The binder covers a mostly helical face of its target, with two helical stretches and the loops beside them forming a patch that is part greasy, part polar and positively charged in places. The target is a small protein, possibly a single domain, encoded in the genome of Photorhabdus luminescens subsp. laumondii TTO1. The binder is an antibody Fv, with a heavy chain (HC) and a light chain (LC), each numbered sequentially from its first residue. Every structure and every binding effect described here was computed, not measured.

Target sequence: MINEQDIYERIKQVLANAPRNQYTAELHLQMIKYADELKNITAKDFCEGVGLTQSFGTEFSKMRNLTQRLKTAGLNTDLL
Starting binder: VH: QVQLVQSGAEVKKPGSSVKVSCKASGGTSIYSPVGWVRQAPGQGLEWMGVIKPINGAADYPQRFQGRVTITADESTATAYMELRSLRSDDTAVYYCARTPPNLVGEDIYAYWGQGTLVTVSS VL: DIQMTQSPSSLSASVGDRVTITCRASDMVYNFLNWYQHKPGEAPKLLIYSASYLQTGVPSRFSGSGSGTDFTLTINNLQPEDFATYYCQQYYGEYISFGGGTKVEIK

A model of the two together, with the target as the first chain:
């Protein structure tokens, strides 16, 4: 079972390697990918854990709320 | 707490090159980019490029493509900017700048070096 | 490339005044916008990041607002140490760019 700190480190790696014009898109995909594992984490804690300004807290909440409907529609988050 | 110390002023002839160093102390991160910015006399701030220490990838604006090389040595916490084929209008103060080490991938220049004056004259 | 247009290019003000500086992006930058203060002989200093967040150690008389393409830096109760040049900087586009600067001078 992957813990929260391992998830944050994986997200840091992806974001640090992302092209500047793909940073936000990649961040949204990572939020969706790990939404179930992070279901009990506050937006504030997520931003602090990954290393994001708090301006991304709303996006975390949105992507987490969206993920269940996407999975019901057929999204496989393991493939993200 | 993070401090950036740059190499000293240089006087150069047209056609030569200059390499400015920027050493960090007080904590760094491979996730936070290092940027270079210059200011020519009477002009505004001009971005010269950035390096991502995690993979060594650098990006340069088109006007500097081919003339500038930005590198980083994580073992010494030092970044370098080399500008080649110098012209008199390259006379400027050159700054390194860095995002806080707790932030990932954003370009928020909270820490600046003291600046390096490069004078290009015949 | 995303161009940043600042206005005014200069202004004169007195201690105690409220000063407003604007910055407009040629394309969407969302909230990926920082403000810097720059005085001769010193390195630039970060004031505001992500459009509206105050950097640690910066007086609360500084504030930033806006999103998308139009941004404002406001200095309330202008102090003698605030006479400087101010720059916006976007970091959303493929390349970073600064505005042309706004020089705030003593009246």
């Amino acid at each position: 079972m992957i813990n929260e700190q391992d998830i944050y480190e994986r997200i840091k790696q992806v974001l640090a390697n992302a092209p500047r014009n793909q940073y936000t898109a990649e961040l949204h995909l990572q939020m969706i990918k790990y939404a179930d594992e992070l279901k009990n984490i506050t937006a504030k804690d997520f931003c602090e854990g990954v290393g994001l300004t708090q301006s991304f807290g709303t996006e975390f909440s949105k992507m987490r709320n969206l993920t269940q409907r996407l999975k019901t529609a057929g999204l496989n988050t393991d493939l993200l | 707490q993070v401090q950036l110390v740059q190499s000293g002023a240089e006087v150069k002839k047209p056609g030569s090159s200059v390499k400015v160093s920027c050493k960090a102390s007080g904590g760094t991160s491979i996730y936070s980019p290092v940027g270079w910015v210059r200011q020519a006399p009477g002009q505004g701030l001009e971005w010269m490029g950035v390096i991502k220490p995690i993979n060594g990838a650098a990006d340069y604006p088109q006007r500097f493509q081919g003339r500038v090389t930005i590198t980083a040595d994580e073992s010494t916490a030092t970044a370098y900017m080399e500008l080649r084929s110098l012209r008199s209008d390259d006379t400027a103060v050159y700054y390194c700048a860095r995002t806080p080490p707790n932030l990932v991938g954003e370009d928020i220049y909270a820490y600046w070096g003291q600046g390096t004056l490069v004078t290009v004259s015949s | 490339d995303i161009q940043m247009t600042q206005s005014p290019s200069s202004l004169s003000a007195s201690v105690g005044d409220r000063v407003t500086i604007t910055c407009r992006a040629s394309d969407m930058v969302y909230n990926f916008l920082n403000w810097y203060q720059h005085k001769p002989g010193e390195a630039p200093k970060l004031l505001i990041y992500s459009a509206s967040y105050l950097q640690t150690g910066v007086p609360s008389r500084f504030s930033g607002s806006g999103s998308g393409t139009d941004f404002t830096l406001t200095i309330n109760n202008l102090q003698p140490e605030d006479f400087a040049t101010y720059y916006c900087q976007q970091y959303y586009g493929e390349y970073i760019s600064f505005g042309g600067g706004t020089k705030v001078e003593i009246k």

In the starting model, HC Tyr31 hydrogen-bonded to target Glu9 and Gln13 and packed on Lys12, Gln13 and Ala16. HC Val104 sat against Lys12, Leu15 and Ala16, while its backbone bonded to Tyr23 and Gly51. HC Asp107 formed a salt bridge with target Arg20. The light chain mostly covered Thr53 to Phe56, with its third loop near Arg20. This was the first template; each design below was compared with the best one so far.

The first design combined two heavy-chain swaps, Tyr31Leu/Gly105Tyr. Tyr31 made the contacts just described, and Gly105 only grazed target Tyr23. Predicted binding was greatly reduced, so the template stayed. The model no longer placed either new residue reliably. Leucine cannot replace tyrosine's hydrogen bonds, which may have contributed, but the pair cannot be separated.

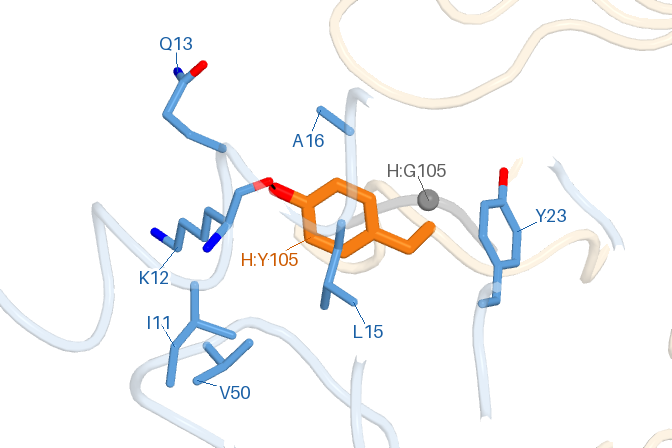
HC Gly105Tyr near target Lys12, Leu15, Ala16 and Tyr23, with the old side chain in gray, the new one in orange and the target's residues in blue. Here and below, any dashes link polar atoms that lie close in one sampled model; the description keeps to bonds found in a majority of the models.

Next came HC Ile108His, at a third-loop position where isoleucine brushed target Thr53. Predicted affinity was essentially unchanged, and the template was kept. Histidine made the same slight contact. Neighboring HC Glu106 lost its packing on Tyr23 and its hydrogen bond to the Thr53 backbone in this model, yet the prediction hardly moved.

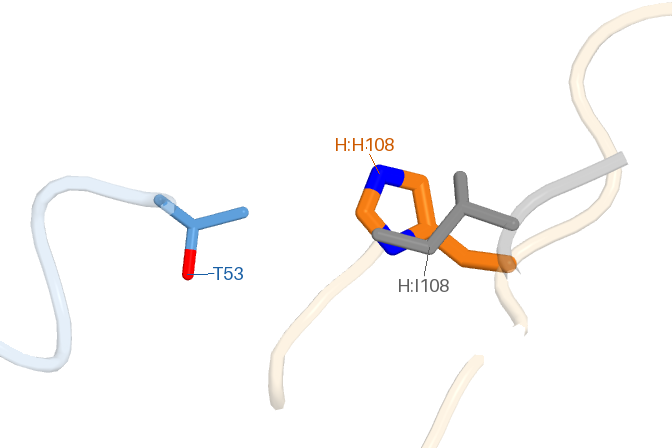
HC Ile108His beside target Thr53.

LC Ser50Gly removed a small polar side chain from the second light-chain loop, where it lay at the fringe of target Thr53 and Ser55. This design came out level with the template, which was retained. Glycine made no lasting contact, and the backbone hydrogen bond from LC Gly93 to Arg20 also disappeared. Since serine had contributed little there, little was probably lost.

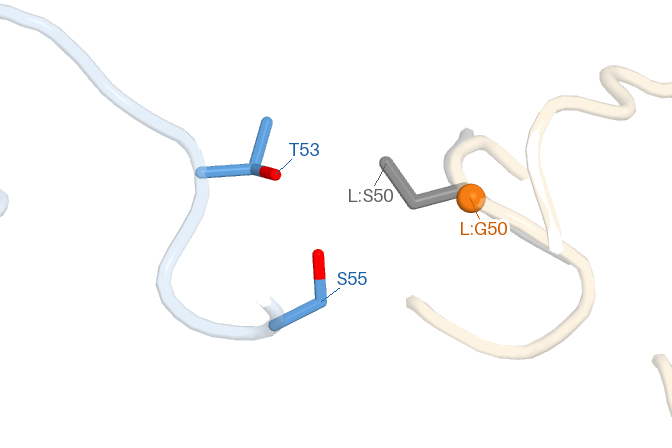
LC Ser50Gly near target Thr53 and Ser55.

HC Pro53Leu changed a second-loop residue that had no steady contact with the target. It was a better predicted binder and became the new template. Leucine did not touch the target either, and the LC Gly93 bond to Arg20 was absent here too. The contacts do not explain the gain.

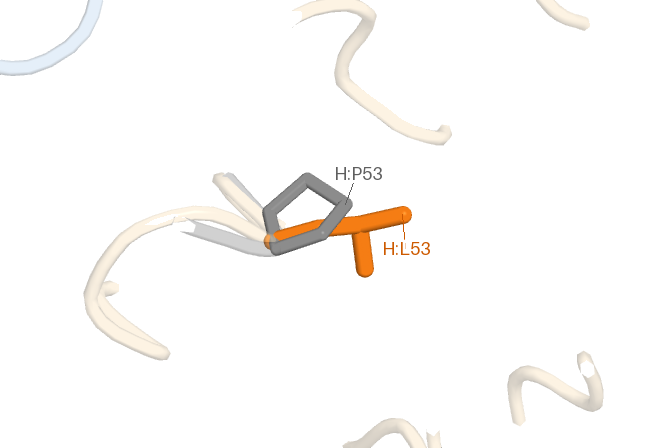
HC Pro53Leu, with no target residue close enough to be drawn.

The following design paired HC Val104Phe with LC Tyr92Asp. Val104 packed on target Lys12 and Ala16, with backbone hydrogen bonds to Tyr23 and Gly51; LC Tyr92 lightly touched Arg20, Asn21 and Thr24. The modelled interface deteriorated badly, and the template did not change. Neither replacement had a dependable position. Phenylalanine is much bulkier than valine and may not have fitted that close-packed spot, though the aspartate could also have done harm.

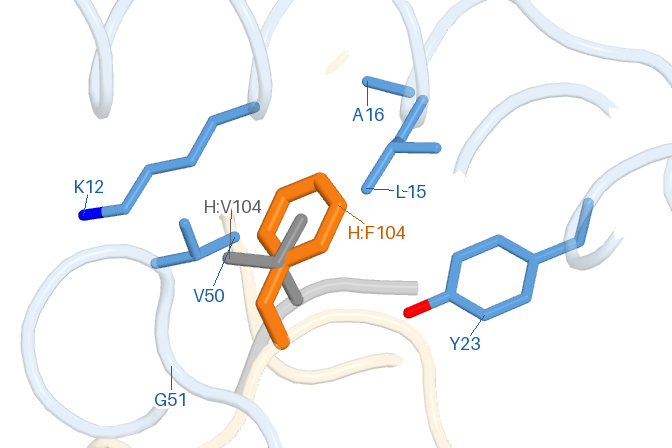
HC Val104Phe near target Lys12, Leu15, Ala16, Tyr23, Val50 and Gly51.

Four swaps then went in together: HC Val50Ala/Asn102Gly/Leu103Met and LC Ile96Val. Val50 skimmed Arg20, Asn102 skimmed Gly51, Leu103 packed on Leu52 and Thr53, and LC Ile96 packed on Arg20. Predicted binding held steady, so the template remained in place. Met103 kept Thr53 but not Leu52, Gly102 gained a backbone bond to Leu52, and Val96 still covered Arg20. HC Asp59 also gained a salt bridge with Arg20, while Glu106 lost its bond to the Thr53 backbone. These mostly conservative changes may have offset one another.

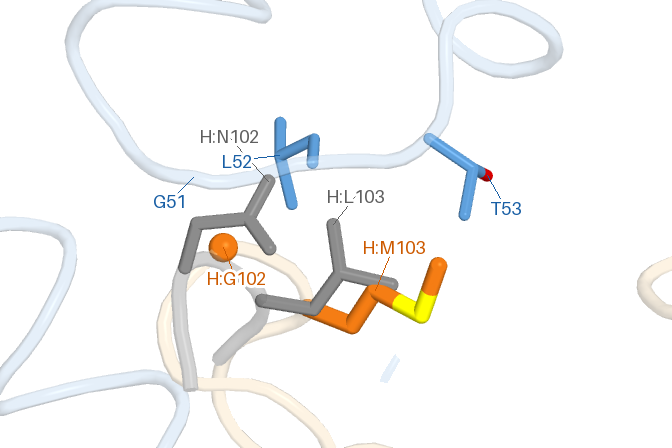
HC Leu103Met and Asn102Gly near target Gly51, Leu52 and Thr53.

Another four-swap design carried HC Lys52Arg/Glu106Leu/Ala110Leu and LC Asn31Phe. Lys52 hydrogen-bonded to the Ala18 backbone; Glu106 packed on Tyr23 and bonded to the Thr53 backbone; Ala110 had no steady contact; and LC Asn31 just reached Ser55. Predicted affinity was higher, and this became the template. Arg52 kept the Ala18 bond despite lying near the like-charged Arg20. Leu106 packed on Tyr23 and Phe56, and Phe31 on Ser55 and Phe56. The added greasy contact around Phe56 probably helped, but the gain belongs to the set.

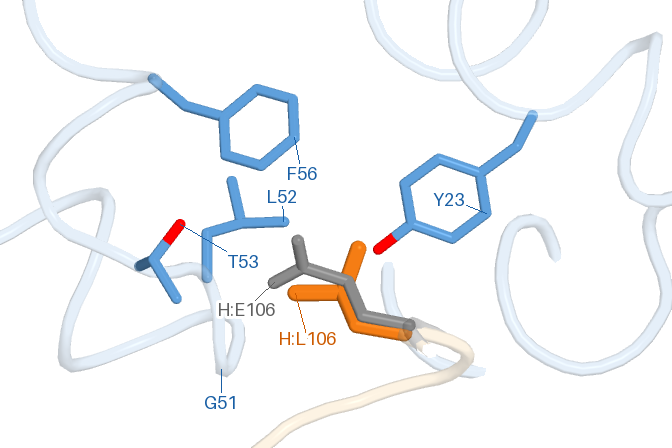
HC Glu106Leu near target Tyr23, Gly51, Leu52, Thr53 and Phe56.

The next design carried HC Leu106Pro and LC Phe31Asn/Tyr91Asp/Gly93Ser. Leu106 and Phe31 made the packing contacts just described, while Tyr91 and Gly93 only edged up to Arg20. It fell far behind in the prediction and was not carried forward. Pro106 merely approached Arg20 and Tyr23, Asn31 bonded to Ser55, and Asp91 made a backbone bond to Arg20. Losing hydrophobic cover on Phe56 from both chains is a plausible cause, though four changes were made at once.

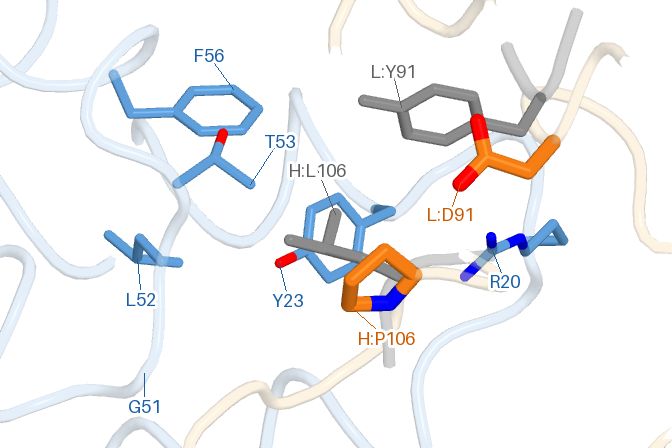
HC Leu106Pro and LC Tyr91Asp near target Arg20, Tyr23, Gly51, Leu52, Thr53 and Phe56.

HC Pro33Ala was then combined with LC Ser50Asp. Pro33 had no steady target contact, whereas Ser50 now hydrogen-bonded to Thr53 and Ser55. The modelled interface improved, and this design became the template. Asp50 kept both hydrogen bonds and added packing on the same two residues. HC Arg52 now reached the Ala16 backbone as well as that of Ala18. A longer polar side chain suits this hydroxyl-bearing pair, but the contribution of Pro33Ala cannot be ruled out.

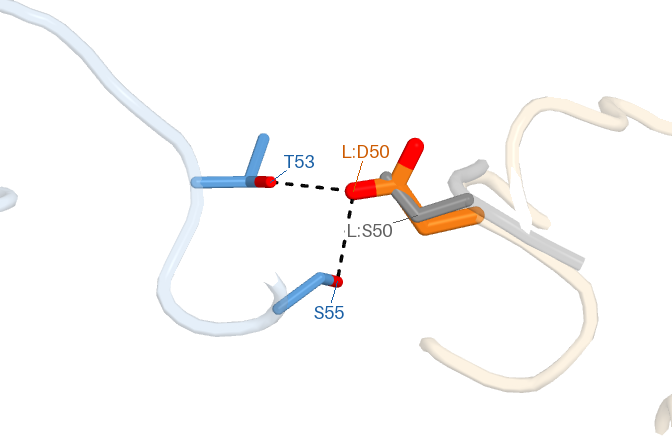
LC Ser50Asp near target Thr53 and Ser55.

HC Tyr31Met/Arg52Leu/Gly105Leu and LC Tyr53Arg came next. Tyr31 bonded to Glu9 and Gln13, Arg52 to the Ala16 and Ala18 backbones; Gly105 was marginal at Tyr23, and LC Tyr53 packed on Ser55. This was a much poorer predicted binder, and the template stood. Met31 had no steady contact and Leu52 only a faint one at Ala16, although Leu105 packed on Leu15 and Ala16 and Arg53 bonded to Ser55. Those additions evidently did not compensate, perhaps because two polar anchors had gone.

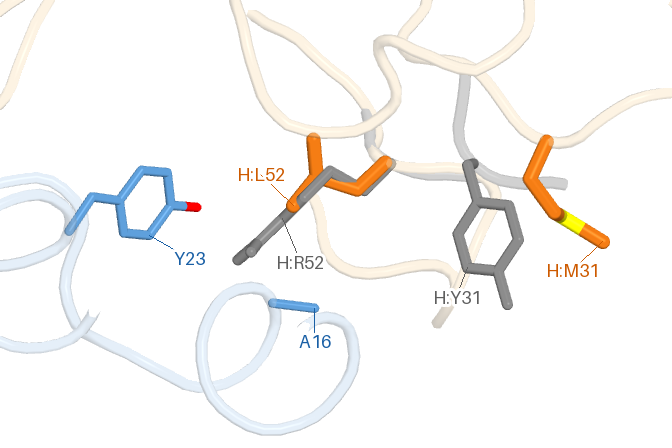
HC Tyr31Met and Arg52Leu near target Ala16 and Tyr23, with the old binder laid onto the new pose.

HC Leu106Glu stood alone, replacing a leucine that packed on Tyr23, Leu52 and Phe56. Predicted affinity was lower, and leucine stayed in the template. Glu106 hydrogen-bonded to Thr53 and its backbone and still packed on Thr53 and Phe56, but lost Tyr23 and Leu52. A charged group is probably a poor match for this largely greasy pocket.

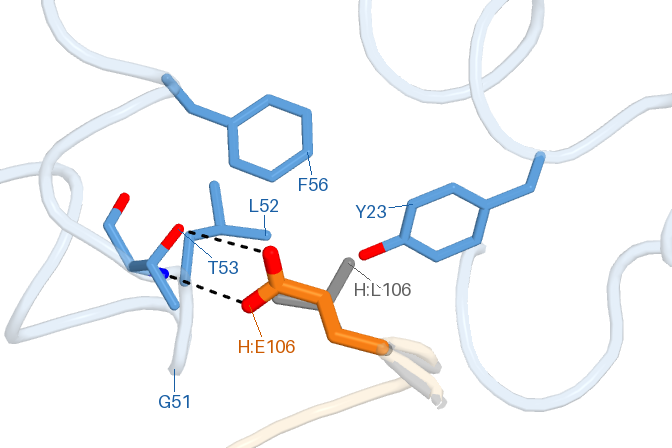
HC Leu106Glu near target Tyr23, Gly51, Leu52, Thr53 and Phe56.

A further combination was HC Arg52Asn/Asn102Lys/Leu106Phe with LC Tyr49Trp. Arg52 held the Ala16 and Ala18 backbones, Asn102 grazed Gly51, Leu106 filled its usual pocket, and LC Tyr49 packed on Thr53. Predicted binding dropped sharply, leaving the template as it was. Asn52 kept only the Ala16 bond, perhaps because it is shorter. Phe106 retained leucine's contacts and added Thr53, and Trp49 still packed on Thr53, so the contacts do not account for so large a loss.

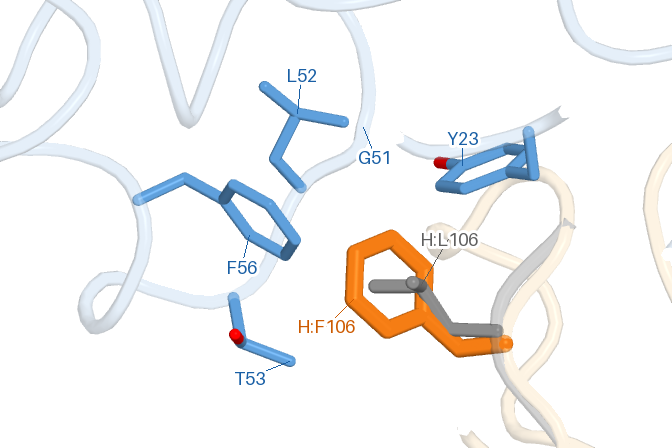
HC Leu106Phe near target Tyr23, Gly51, Leu52, Thr53 and Phe56.

LC Phe32Tyr/Asp50Arg altered two light-chain loops. Phe32 packed on Phe56; Asp50 bonded to and packed on Thr53 and Ser55. The design landed far behind the template, which was kept. Tyr32 moved to Tyr23 and Thr24, bonding to the latter, while Arg50 gained a salt bridge with Glu59 but lost Thr53. The new charge pair did not make up for the displaced contacts, as far as the model shows.

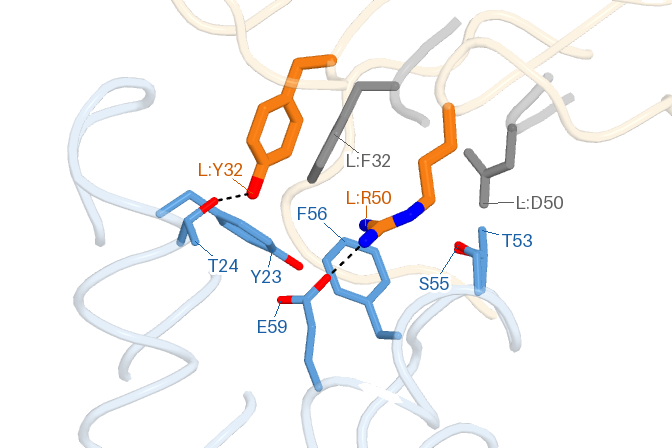
LC Asp50Arg and Phe32Tyr near target Tyr23, Thr24, Thr53, Ser55, Phe56 and Glu59.

LC Gly93Glu/Ile96Tyr changed the loop by Arg20, where Gly93 made slight contact and Ile96 packed. The prediction showed no real difference, and the template was unchanged. Glu93 packed on Asn21 rather than pairing with Arg20, and Tyr96 touched Arg20 only lightly. HC Arg52 lost both backbone bonds and shifted toward Arg20. Why the result held despite this is not clear from the contacts.

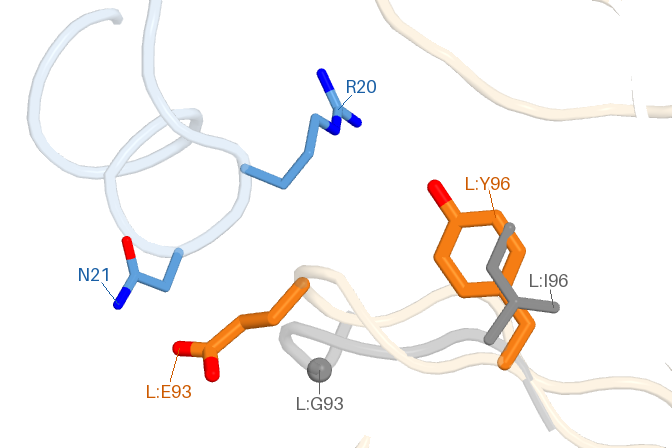
LC Gly93Glu and Ile96Tyr near target Arg20 and Asn21.

HC Leu106Tyr again tested the Tyr23, Leu52 and Phe56 pocket on its own. It came out behind in the prediction, so leucine remained. Tyr106 packed on the same three residues and added a hydrogen bond to Tyr23, while LC Ile96 lost its packing on Arg20. The extra size or polarity may have cost more than the bond returned.

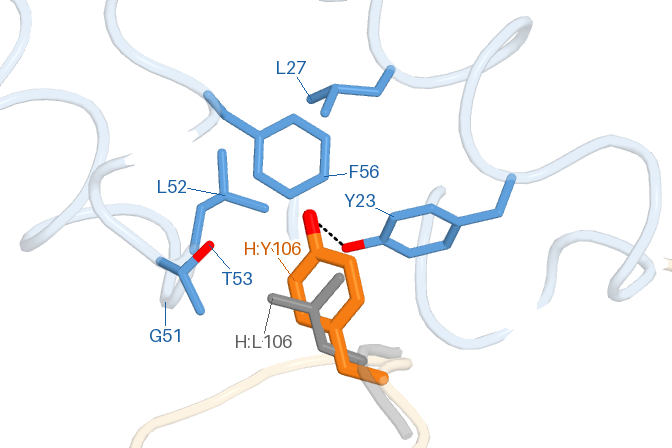
HC Leu106Tyr near target Tyr23, Leu27, Gly51, Leu52, Thr53 and Phe56.

HC Tyr31Asp replaced the tyrosine that bonded to Glu9 and Gln13 and packed on Lys12 and Ala16. Predicted affinity was far lower, and the template was not replaced. Asp31 formed a salt bridge with Lys12 but lost the other contacts, and HC Arg52 let go of its backbone bonds. A negative charge near Glu9 was probably unfavorable too.

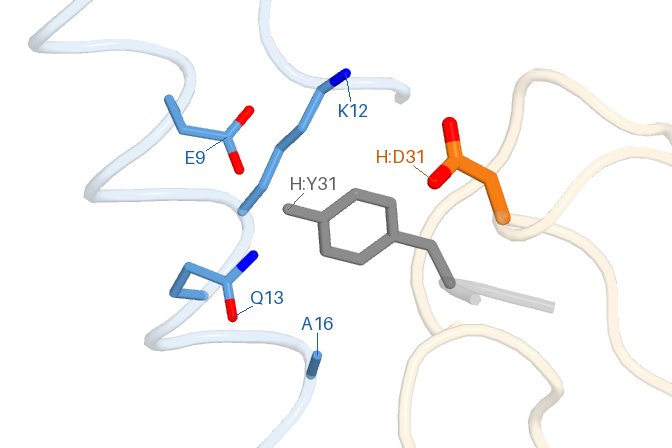
HC Tyr31Asp near target Glu9, Lys12, Gln13 and Ala16.

That left the HC Pro33Ala/LC Ser50Asp design as the overall best, also carrying HC Lys52Arg, Pro53Leu, Glu106Leu and Ala110Leu and LC Asn31Phe. It was a far better predicted binder than the starting antibody.

Best design: VH: QVQLVQSGAEVKKPGSSVKVSCKASGGTSIYSAVGWVRQAPGQGLEWMGVIRLINGAADYPQRFQGRVTITADESTATAYMELRSLRSDDTAVYYCARTPPNLVGLDIYLYWGQGTLVTVSS VL: DIQMTQSPSSLSASVGDRVTITCRASDMVYFFLNWYQHKPGEAPKLLIYDASYLQTGVPSRFSGSGSGTDFTLTINNLQPEDFATYYCQQYYGEYISFGGGTKVEIK

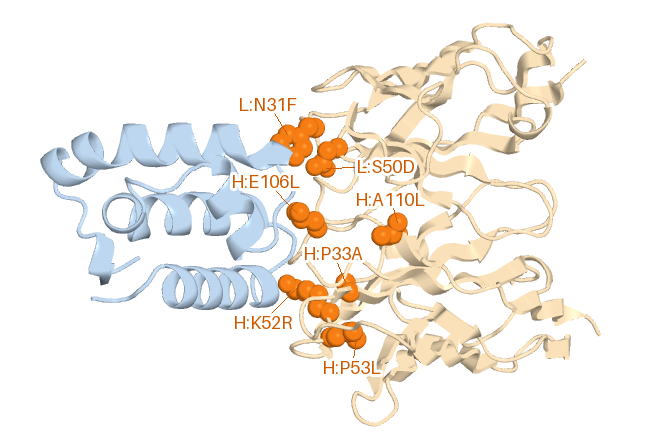
The whole final complex, with the target in pale blue, the binder in pale orange and the side chains that differ from the start as orange spheres.

On these predictions, this target wants a tyrosine at HC 31, able to hydrogen-bond to Glu9 and Gln13 while packing on Lys12 and Ala16. Aspartate failed there alone, and leucine and methionine failed in combinations. HC 106 favors leucine against Tyr23, Leu52 and Phe56: glutamate and tyrosine were each worse alone, while proline and phenylalanine appeared only in losing sets. The predictions also favor keeping the compact valine at HC 104 and a long, basic side chain at HC 52 to reach the Ala16 and Ala18 backbones, though the evidence at both comes from combined swaps.

On the light chain, an aromatic at 31 by Phe56 and a short acid at 50 by Thr53 and Ser55 look favorable, again with shared credit. HC 108 and LC 93 and 96 seem more forgiving. HC Asp107, which pairs with Arg20, was never varied, so its importance is untested. The main things to avoid are charge in the greasy pocket at HC 106, loss of the tyrosine at HC 31, and the assumption that a new salt bridge or hydrogen bond will repay the packing it displaces.